# Fitting a minibinder to a lipocalin-like domain

The target is a lipocalin-like domain-containing protein from Allomuricauda. The site lies mainly across its β-strands and neighbouring loops, and a 64-residue minibinder meets it with two helices.

Target sequence: MKQFVKCAMFLLALVALSCSKGDDNTDDIDLYTGQWMGNVTGDDGGTLSFFIYENGSVTGDFFTNGTQTPISTSGNVNTTGSLSITFSTNEIKGSLSGKLTETSGNGTWTITSNQTEGTWTATKK

Starting binder: DFALALKLRRLEERYRFLQEFYAEYKYQAEQQGEMTGGEQDQLRLMRERLEQLRQEIEAVRAQQ

The two are predicted to dock like this:
């Protein structure tokens, strides 16, 4: 009933709402809102997922095989699709940054506590 | 009270999303034969995170 609707995954991605303005250079956060899933490569491997809210805030999870614990993340996206995520647990510190389009994203990550780094890719669901 | 209700809804959404991600990841990994150690690690990490979210949800519910 309440939150089993998957609209934040792919159905919201189908909202090709032109905002009825016809202006295509007006950036807004709505281009990026929703659920994102992706992969992590480089010095470590794994997956990531995150959700972007209408106010530009980001929550998510970073699942790398080498860290042995899930990493909760938080961050933001701006109106041009620049993504910035930090994560800090008791033992693990790092960041992830990059650029989103309406449907895809990529960038870099670092974990400073073990001096590893790499790249990530993601798609909106 | 309204803030708690919103926090709870967002946690429940995150939980359900991760359940779906877990199920899809597991299905795809199983379709390619025997899982690798990395795939097994991914599933373990996701289960651990799901449990953390479940505990957080219960803690918020107890505040209501």

Every structure and every effect on binding here comes from computation, not experiment. Each trial mutates the baseline, meaning the best binder so far, and is judged against it.

## Around the target's Asp61 and Thr47

The binder's Arg14, on helix 1, forms a salt bridge with the target's Asp61. In which direction does R14L shift predicted affinity? Sharply downward, and no reliable bound pose emerges. Leucine can neither pair with a carboxylate nor hydrogen-bond to it, which probably explains the loss.

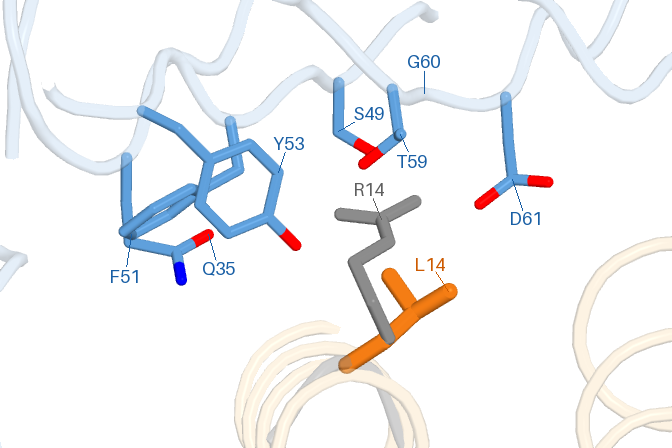
R14L near the target's Thr59 and Asp61, with the old side chain gray, the new one orange and target residues blue. Dashes in these pictures mark polar contacts in a single prediction; some don't hold up in repeat predictions, and the text doesn't count them.

Further along helix 1, Tyr25 rests against the target's Thr47. Is Y25F predicted to be beneficial, detrimental or neutral? Detrimental. The ring still meets Thr47, though the binder's Leu45 loses touch with the target's Gln68. The hydroxyl seems to help, but the contacts do not show how.

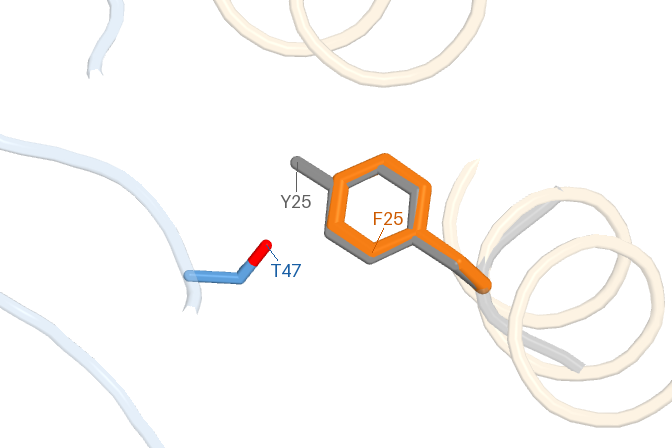
Y25F beside the target's Thr47.

The binder's Glu20, on helix 1, has no lasting target contact. Its Arg49, on helix 2, lies against the target's Asp61, Phe63 and Pro70, salt-bridging Asp61 and hydrogen-bonding to Ser72. Does E20D with R49E improve modelled binding? No, it is a large regression, with no dependable pose. Placing a negative charge beside Asp61 is the likely cause, although the two mutations are not separated.

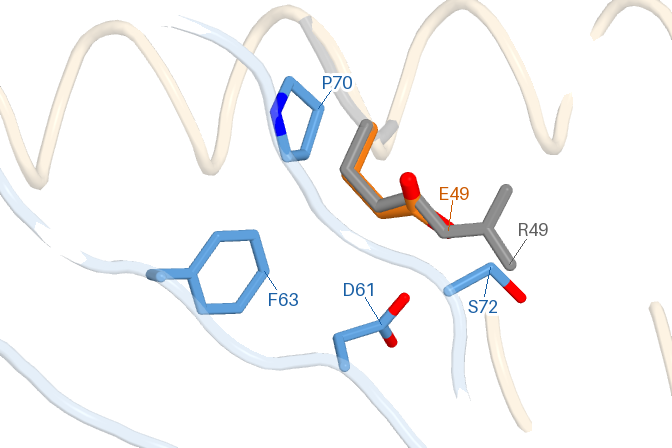
R49E with the target's Asp61, Phe63, Pro70 and Ser72.

Arg16, on helix 1, makes no steady contact with the target. What is the predicted effect of R16W? Neutral. Tryptophan finds no steady partner either, so its large ring presumably has nothing to contribute here.

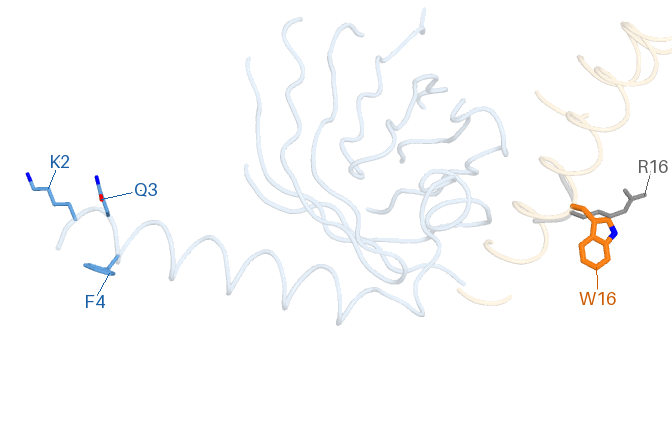
R16W with the target's Lys2, Gln3 and Phe4.

Would R16W together with R14G, at the arginine that pairs with the target's Asp61, make the binder better? Probably not; it looks far worse and cannot be placed with confidence. Since R16W alone changes little, suspicion falls on glycine, which removes the salt bridge and tends to loosen helices.

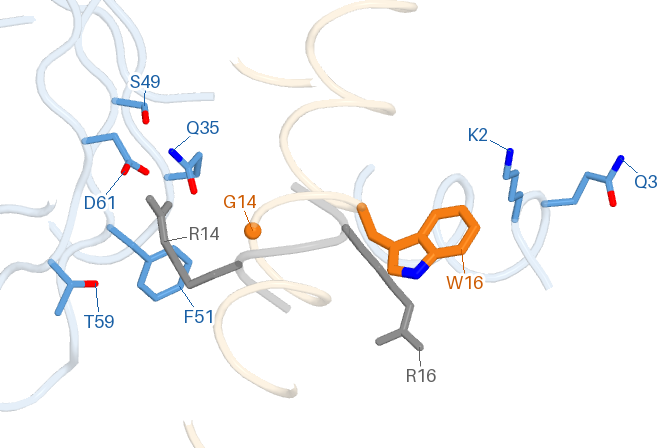
R14G and R16W, with target residues including Gln35, Thr59 and Asp61.

## Across the sheet from the target's Gln35

On helix 1, Phe17 covers the target's Gln35, Met37 and Ser49; on helix 2, Asp41 just grazes its Asn65. Does F17N with D41N weaken predicted binding? No, it strengthens it, and this pair enters the baseline.

The binder's Asn17 lies against Gln35 and hydrogen-bonds to it, while Asn41 bonds to the backbone of Asn65. Its Gln42 also gains packing against Asn65, though Leu45 parts from the target's Gln68. Amides can both donate and accept hydrogen bonds, which may suit these polar partners, but neither mutation can claim the gain alone.

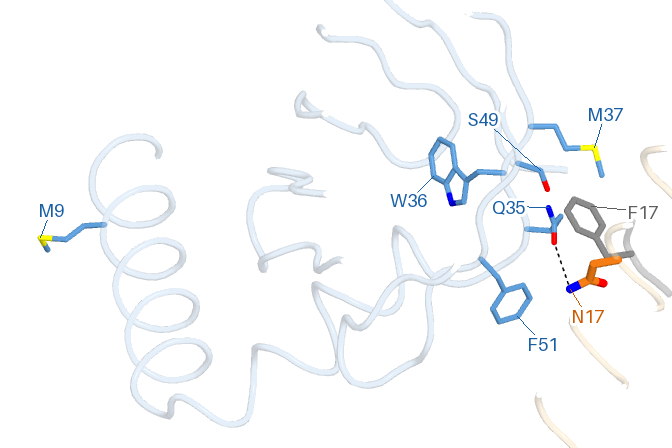
F17N among the target's Gln35, Met37, Ser49 and Phe51.

Arg10, on helix 1, leans on the target's Tyr53. Which way does R10Y move affinity? Neither way; it is likely unchanged. Tyr10 has no steady contact. The binder's Arg14 picks up the target's Thr59 and Ser72, and Asn17 reaches Phe51, but the hydrogen bonds from Asn17 and Asn41 disappear, as does Gln42's packing on Asn65. Gains and losses may cancel, and Arg10 stays.

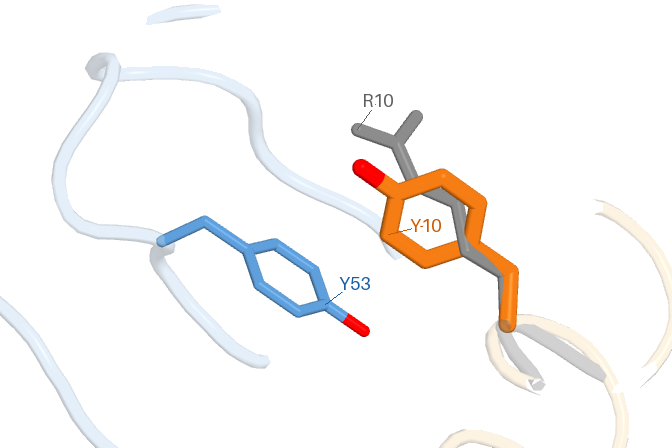
R10Y beside the target's Tyr53.

In the middle of helix 1, Leu18 touches the target's Phe63, and Phe21 spans its Met37, Thr47 and Ser49. Should we expect L18A with F21Y to be beneficial, detrimental or neutral? Strongly detrimental, with no convincing pose. Alanine may leave a gap over Phe63, and tyrosine may force a hydroxyl into a snug contact; either could be responsible.

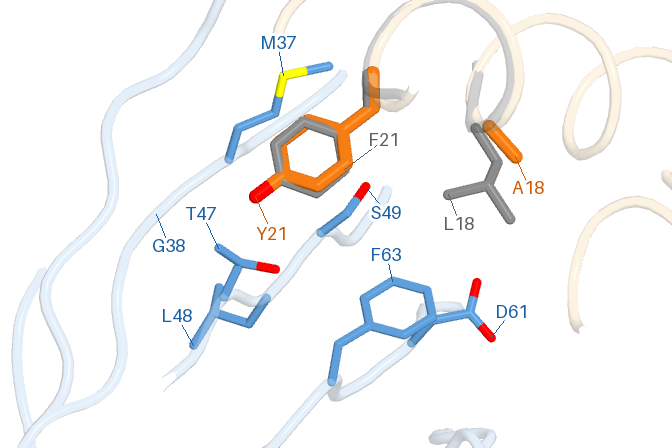
L18A and F21Y with the target's Met37, Thr47, Ser49 and Phe63.

The binder's Asn17 hydrogen-bonds to the target's Gln35, and its Glu48, on helix 2, sits against Pro70. Does N17F with E48Q improve predicted binding? No, it is a regression. Phe17 contacts Gln35 and Phe51 without the hydrogen bond, while Gln48 still meets Pro70. The missing bond is a plausible cause, though E48Q may share the blame.

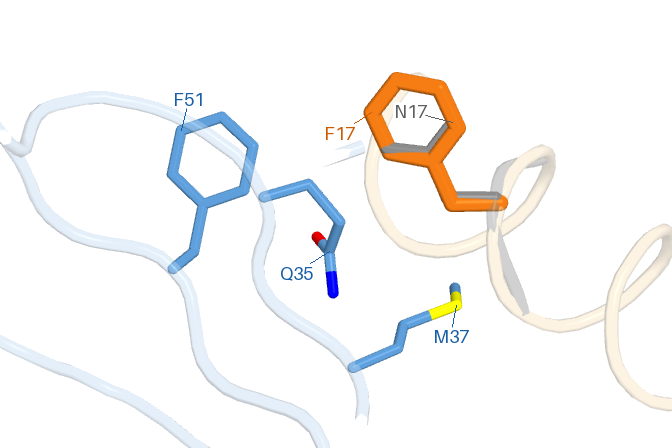
N17F with the target's Gln35, Met37 and Phe51.

## Helix 2 and the stretch from the target's Phe63 to Pro70

Besides Glu48, which contacts the target's Pro70, the binder has Gln52 brushing that same residue. What, is the computed effect of E48V with Q52L? Negative, and heavily so: no trustworthy complex forms. Greasy side chains might seem suited to proline, but valine is a poor helix former, and this rim may prefer polar groups. The individual effects remain unknown.

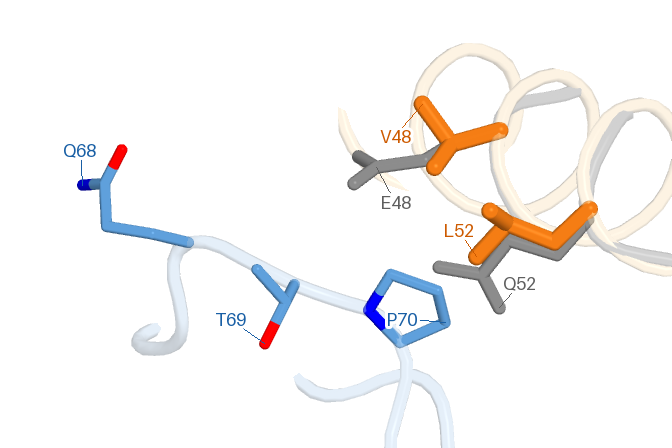
E48V and Q52L near the target's Gln68, Thr69 and Pro70.

In this baseline, Arg14 only skims the target's Thr59, Gly60, Asp61 and Ser72. Gln42, on helix 2, nestles against the target's Gly46, Phe63 and Asn65, hydrogen-bonding to the backbones of Thr47 and Phe63 and the side chains of Thr47 and Asn65. Would R14N with Q42Y make a better binder? Probably not; it looks much worse, and its placement is unresolved. Tyrosine could hardly reproduce that network, though shortening residue 14 may also hurt.

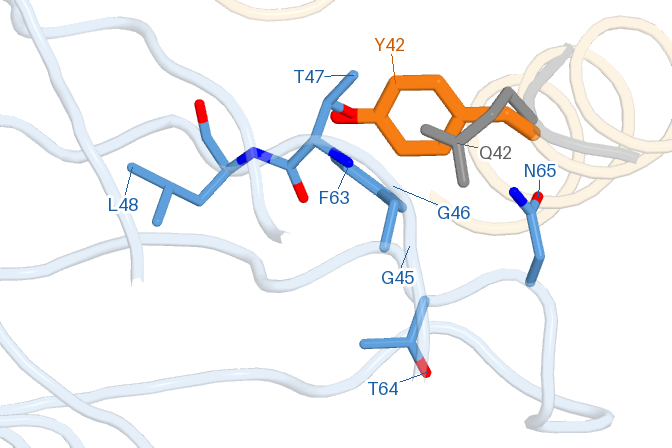
Q42Y among the target's Gly46, Thr47, Phe63 and Asn65.

The binder's Asn17 bonds to the target's Gln35, and Asn41 to the backbone of Asn65. Does N17Y with N41H make the modelled binding weaker? No, it is about unchanged, and both asparagines stay. Tyr17 rests on Gln35 and Phe51. His41 bonds to the backbones of the target's Thr64 and Thr67 and touches Asn65 and Gln68, while the binder's Gln42 loses its packing on Asn65. Histidine's contacts may offset a loss at position 17, or tyrosine may simply be acceptable there.

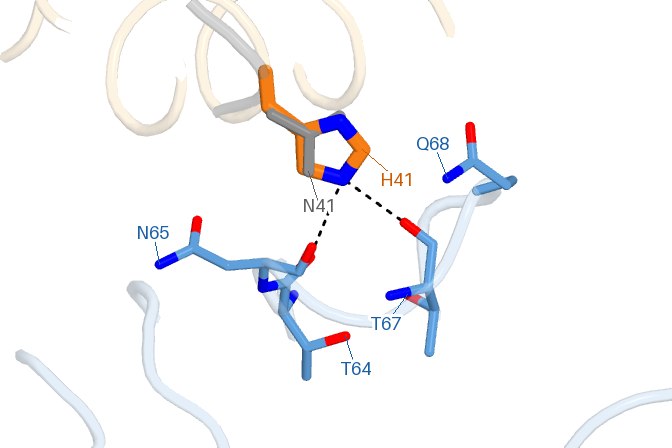
N41H with the target's Thr64, Asn65, Thr67 and Gln68.

Now reverse the charge of the binder's Glu48, which lies on the target's Pro70. Where does E48K take affinity? Likely neither up nor down, so Glu48 remains. Lysine keeps the Pro70 contact and bonds to the backbone of the target's Gln68, which also gains a hydrogen bond from the binder's Arg44. A long side chain seems to matter more than its charge, and bonds at the rim may add little because water competes for them.

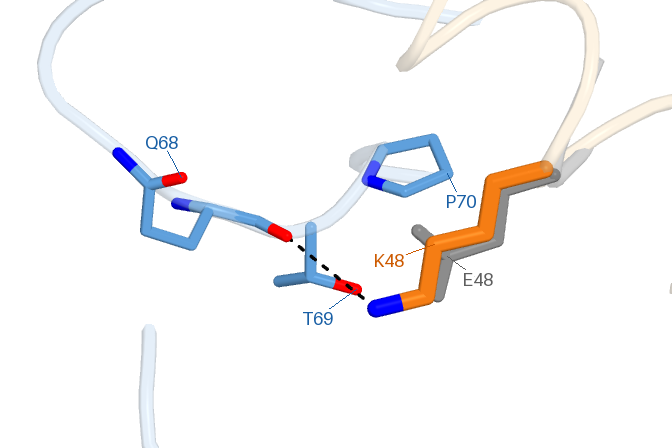
E48K beside the target's Gln68, Thr69 and Pro70.

## The flanks, near the target's Tyr53 and Asn65

Return to the binder's Arg10, against the target's Tyr53. Is R10V predicted to be beneficial, detrimental or neutral? Neutral, and it is not carried forward. Valine loses Tyr53, while the binder's Arg14 gains a hydrogen bond to the target's Ser72. As with R10Y, the Tyr53 contact appears dispensable.

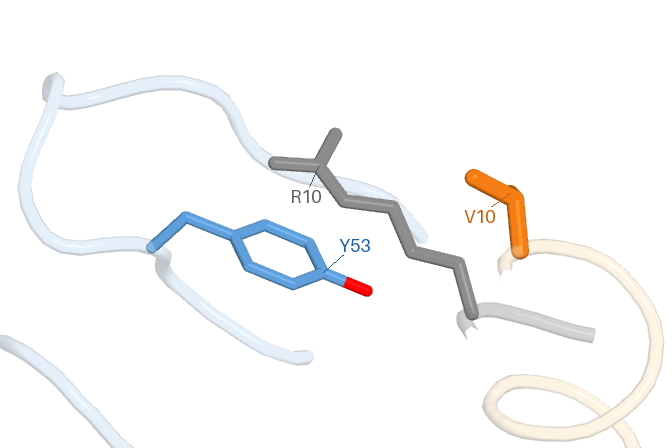
R10V near the target's Tyr53.

On the other flank, the binder's Asn41 bonds to the backbone of the target's Asn65. Does N41F improve computed binding? No, it is a severe regression that leaves the pose uncertain. Aspartate, asparagine and histidine all appear here in designs that dock, so the trouble is probably a bulky ring with no polar atoms to offer the target's backbone.

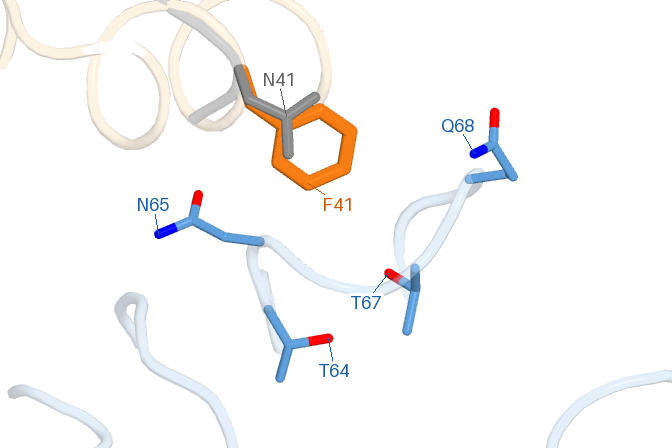
N41F with the target's Thr64, Asn65, Thr67 and Gln68.

The binder's Arg14 lightly touches the target around Asp61, and Glu48 meets Pro70. What is the expected effect of R14K with E48M? Negative, by a wide margin, with no credible pose. Lysine keeps the charge but lacks arginine's flat hydrogen-bonding group, and methionine keeps length but gives up a polar tip. Either could matter, but retaining a positive charge at position 14 is not enough to protect this pair.

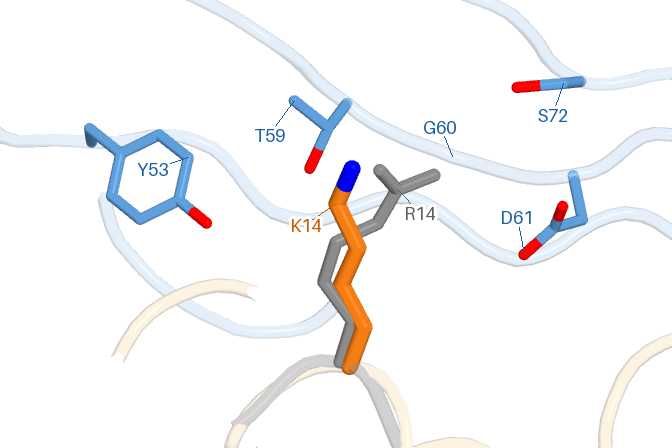
R14K with the target's Thr59, Gly60, Asp61 and Ser72.

Would R14H alone, at that same loose contact with the target's Thr59, Gly60, Asp61 and Ser72, make the binder better? Probably, yes, and it becomes the baseline. His14 lies against Thr59 and hydrogen-bonds to Asp61. The binder's Asn17 now reaches the target's Phe51 and bonds to Gln35 through backbone in place of its earlier bond. Phe21 gains the target's Leu48, while Asn41 loses its bond to the Asn65 backbone.

A compact, flat, polar ring seems to supply both packing and a partner for Asp61. Leucine, glycine, asparagine and lysine each lack part of that combination, although only leucine was tried alone.

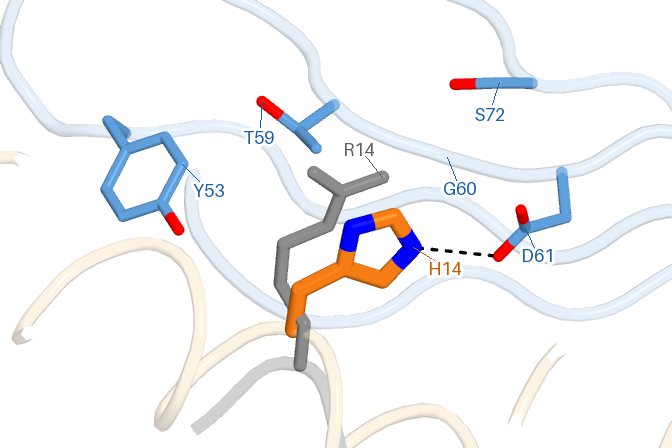
R14H with the target's Thr59, Gly60, Asp61 and Ser72.

## The whole interface

The best design carries R14H, F17N and D41N, and is predicted to bind far better than the starting binder, with a confidently modelled interface.

Final binder: DFALALKLRRLEEHYRNLQEFYAEYKYQAEQQGEMTGGEQNQLRLMRERLEQLRQEIEAVRAQQ

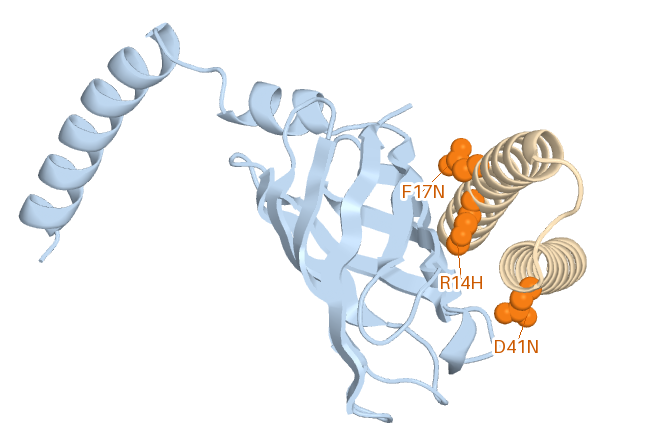
The final complex, with the target pale blue, the binder pale orange and side chains that differ from the start as orange spheres.

The predictions favor a hydrophobic centre ringed by polar contacts. The binder's Leu18, Phe21, Leu45 and Met46 gather on the target's Phe63, with Phe21 also reaching Met37 and the strand from Thr47 to Ser49. Beside them, Gln42 hydrogen-bonds to the target's Thr47, Phe63 and Asn65, and Arg49 pairs with Asp61. Of these binder residues, Leu45 and Met46 are untested, and the rest were changed only in pairs.

Around that centre, the models prefer histidine at binder position 14, facing Thr59 and Asp61; tyrosine over phenylalanine at 25; and the asparagine pair at 17 and 41, facing Gln35 and Asn65. Position 48 accepts a long side chain of either charge against Pro70, while 10 and 16 tolerate the replacements tried.

The clearest things to avoid are leucine at 14 and phenylalanine at 41. Less certainly, the predictions also argue against an acid at 49, disturbing Gln42 or the Leu18 and Phe21 pair, and making the rim at 48 and 52 hydrophobic.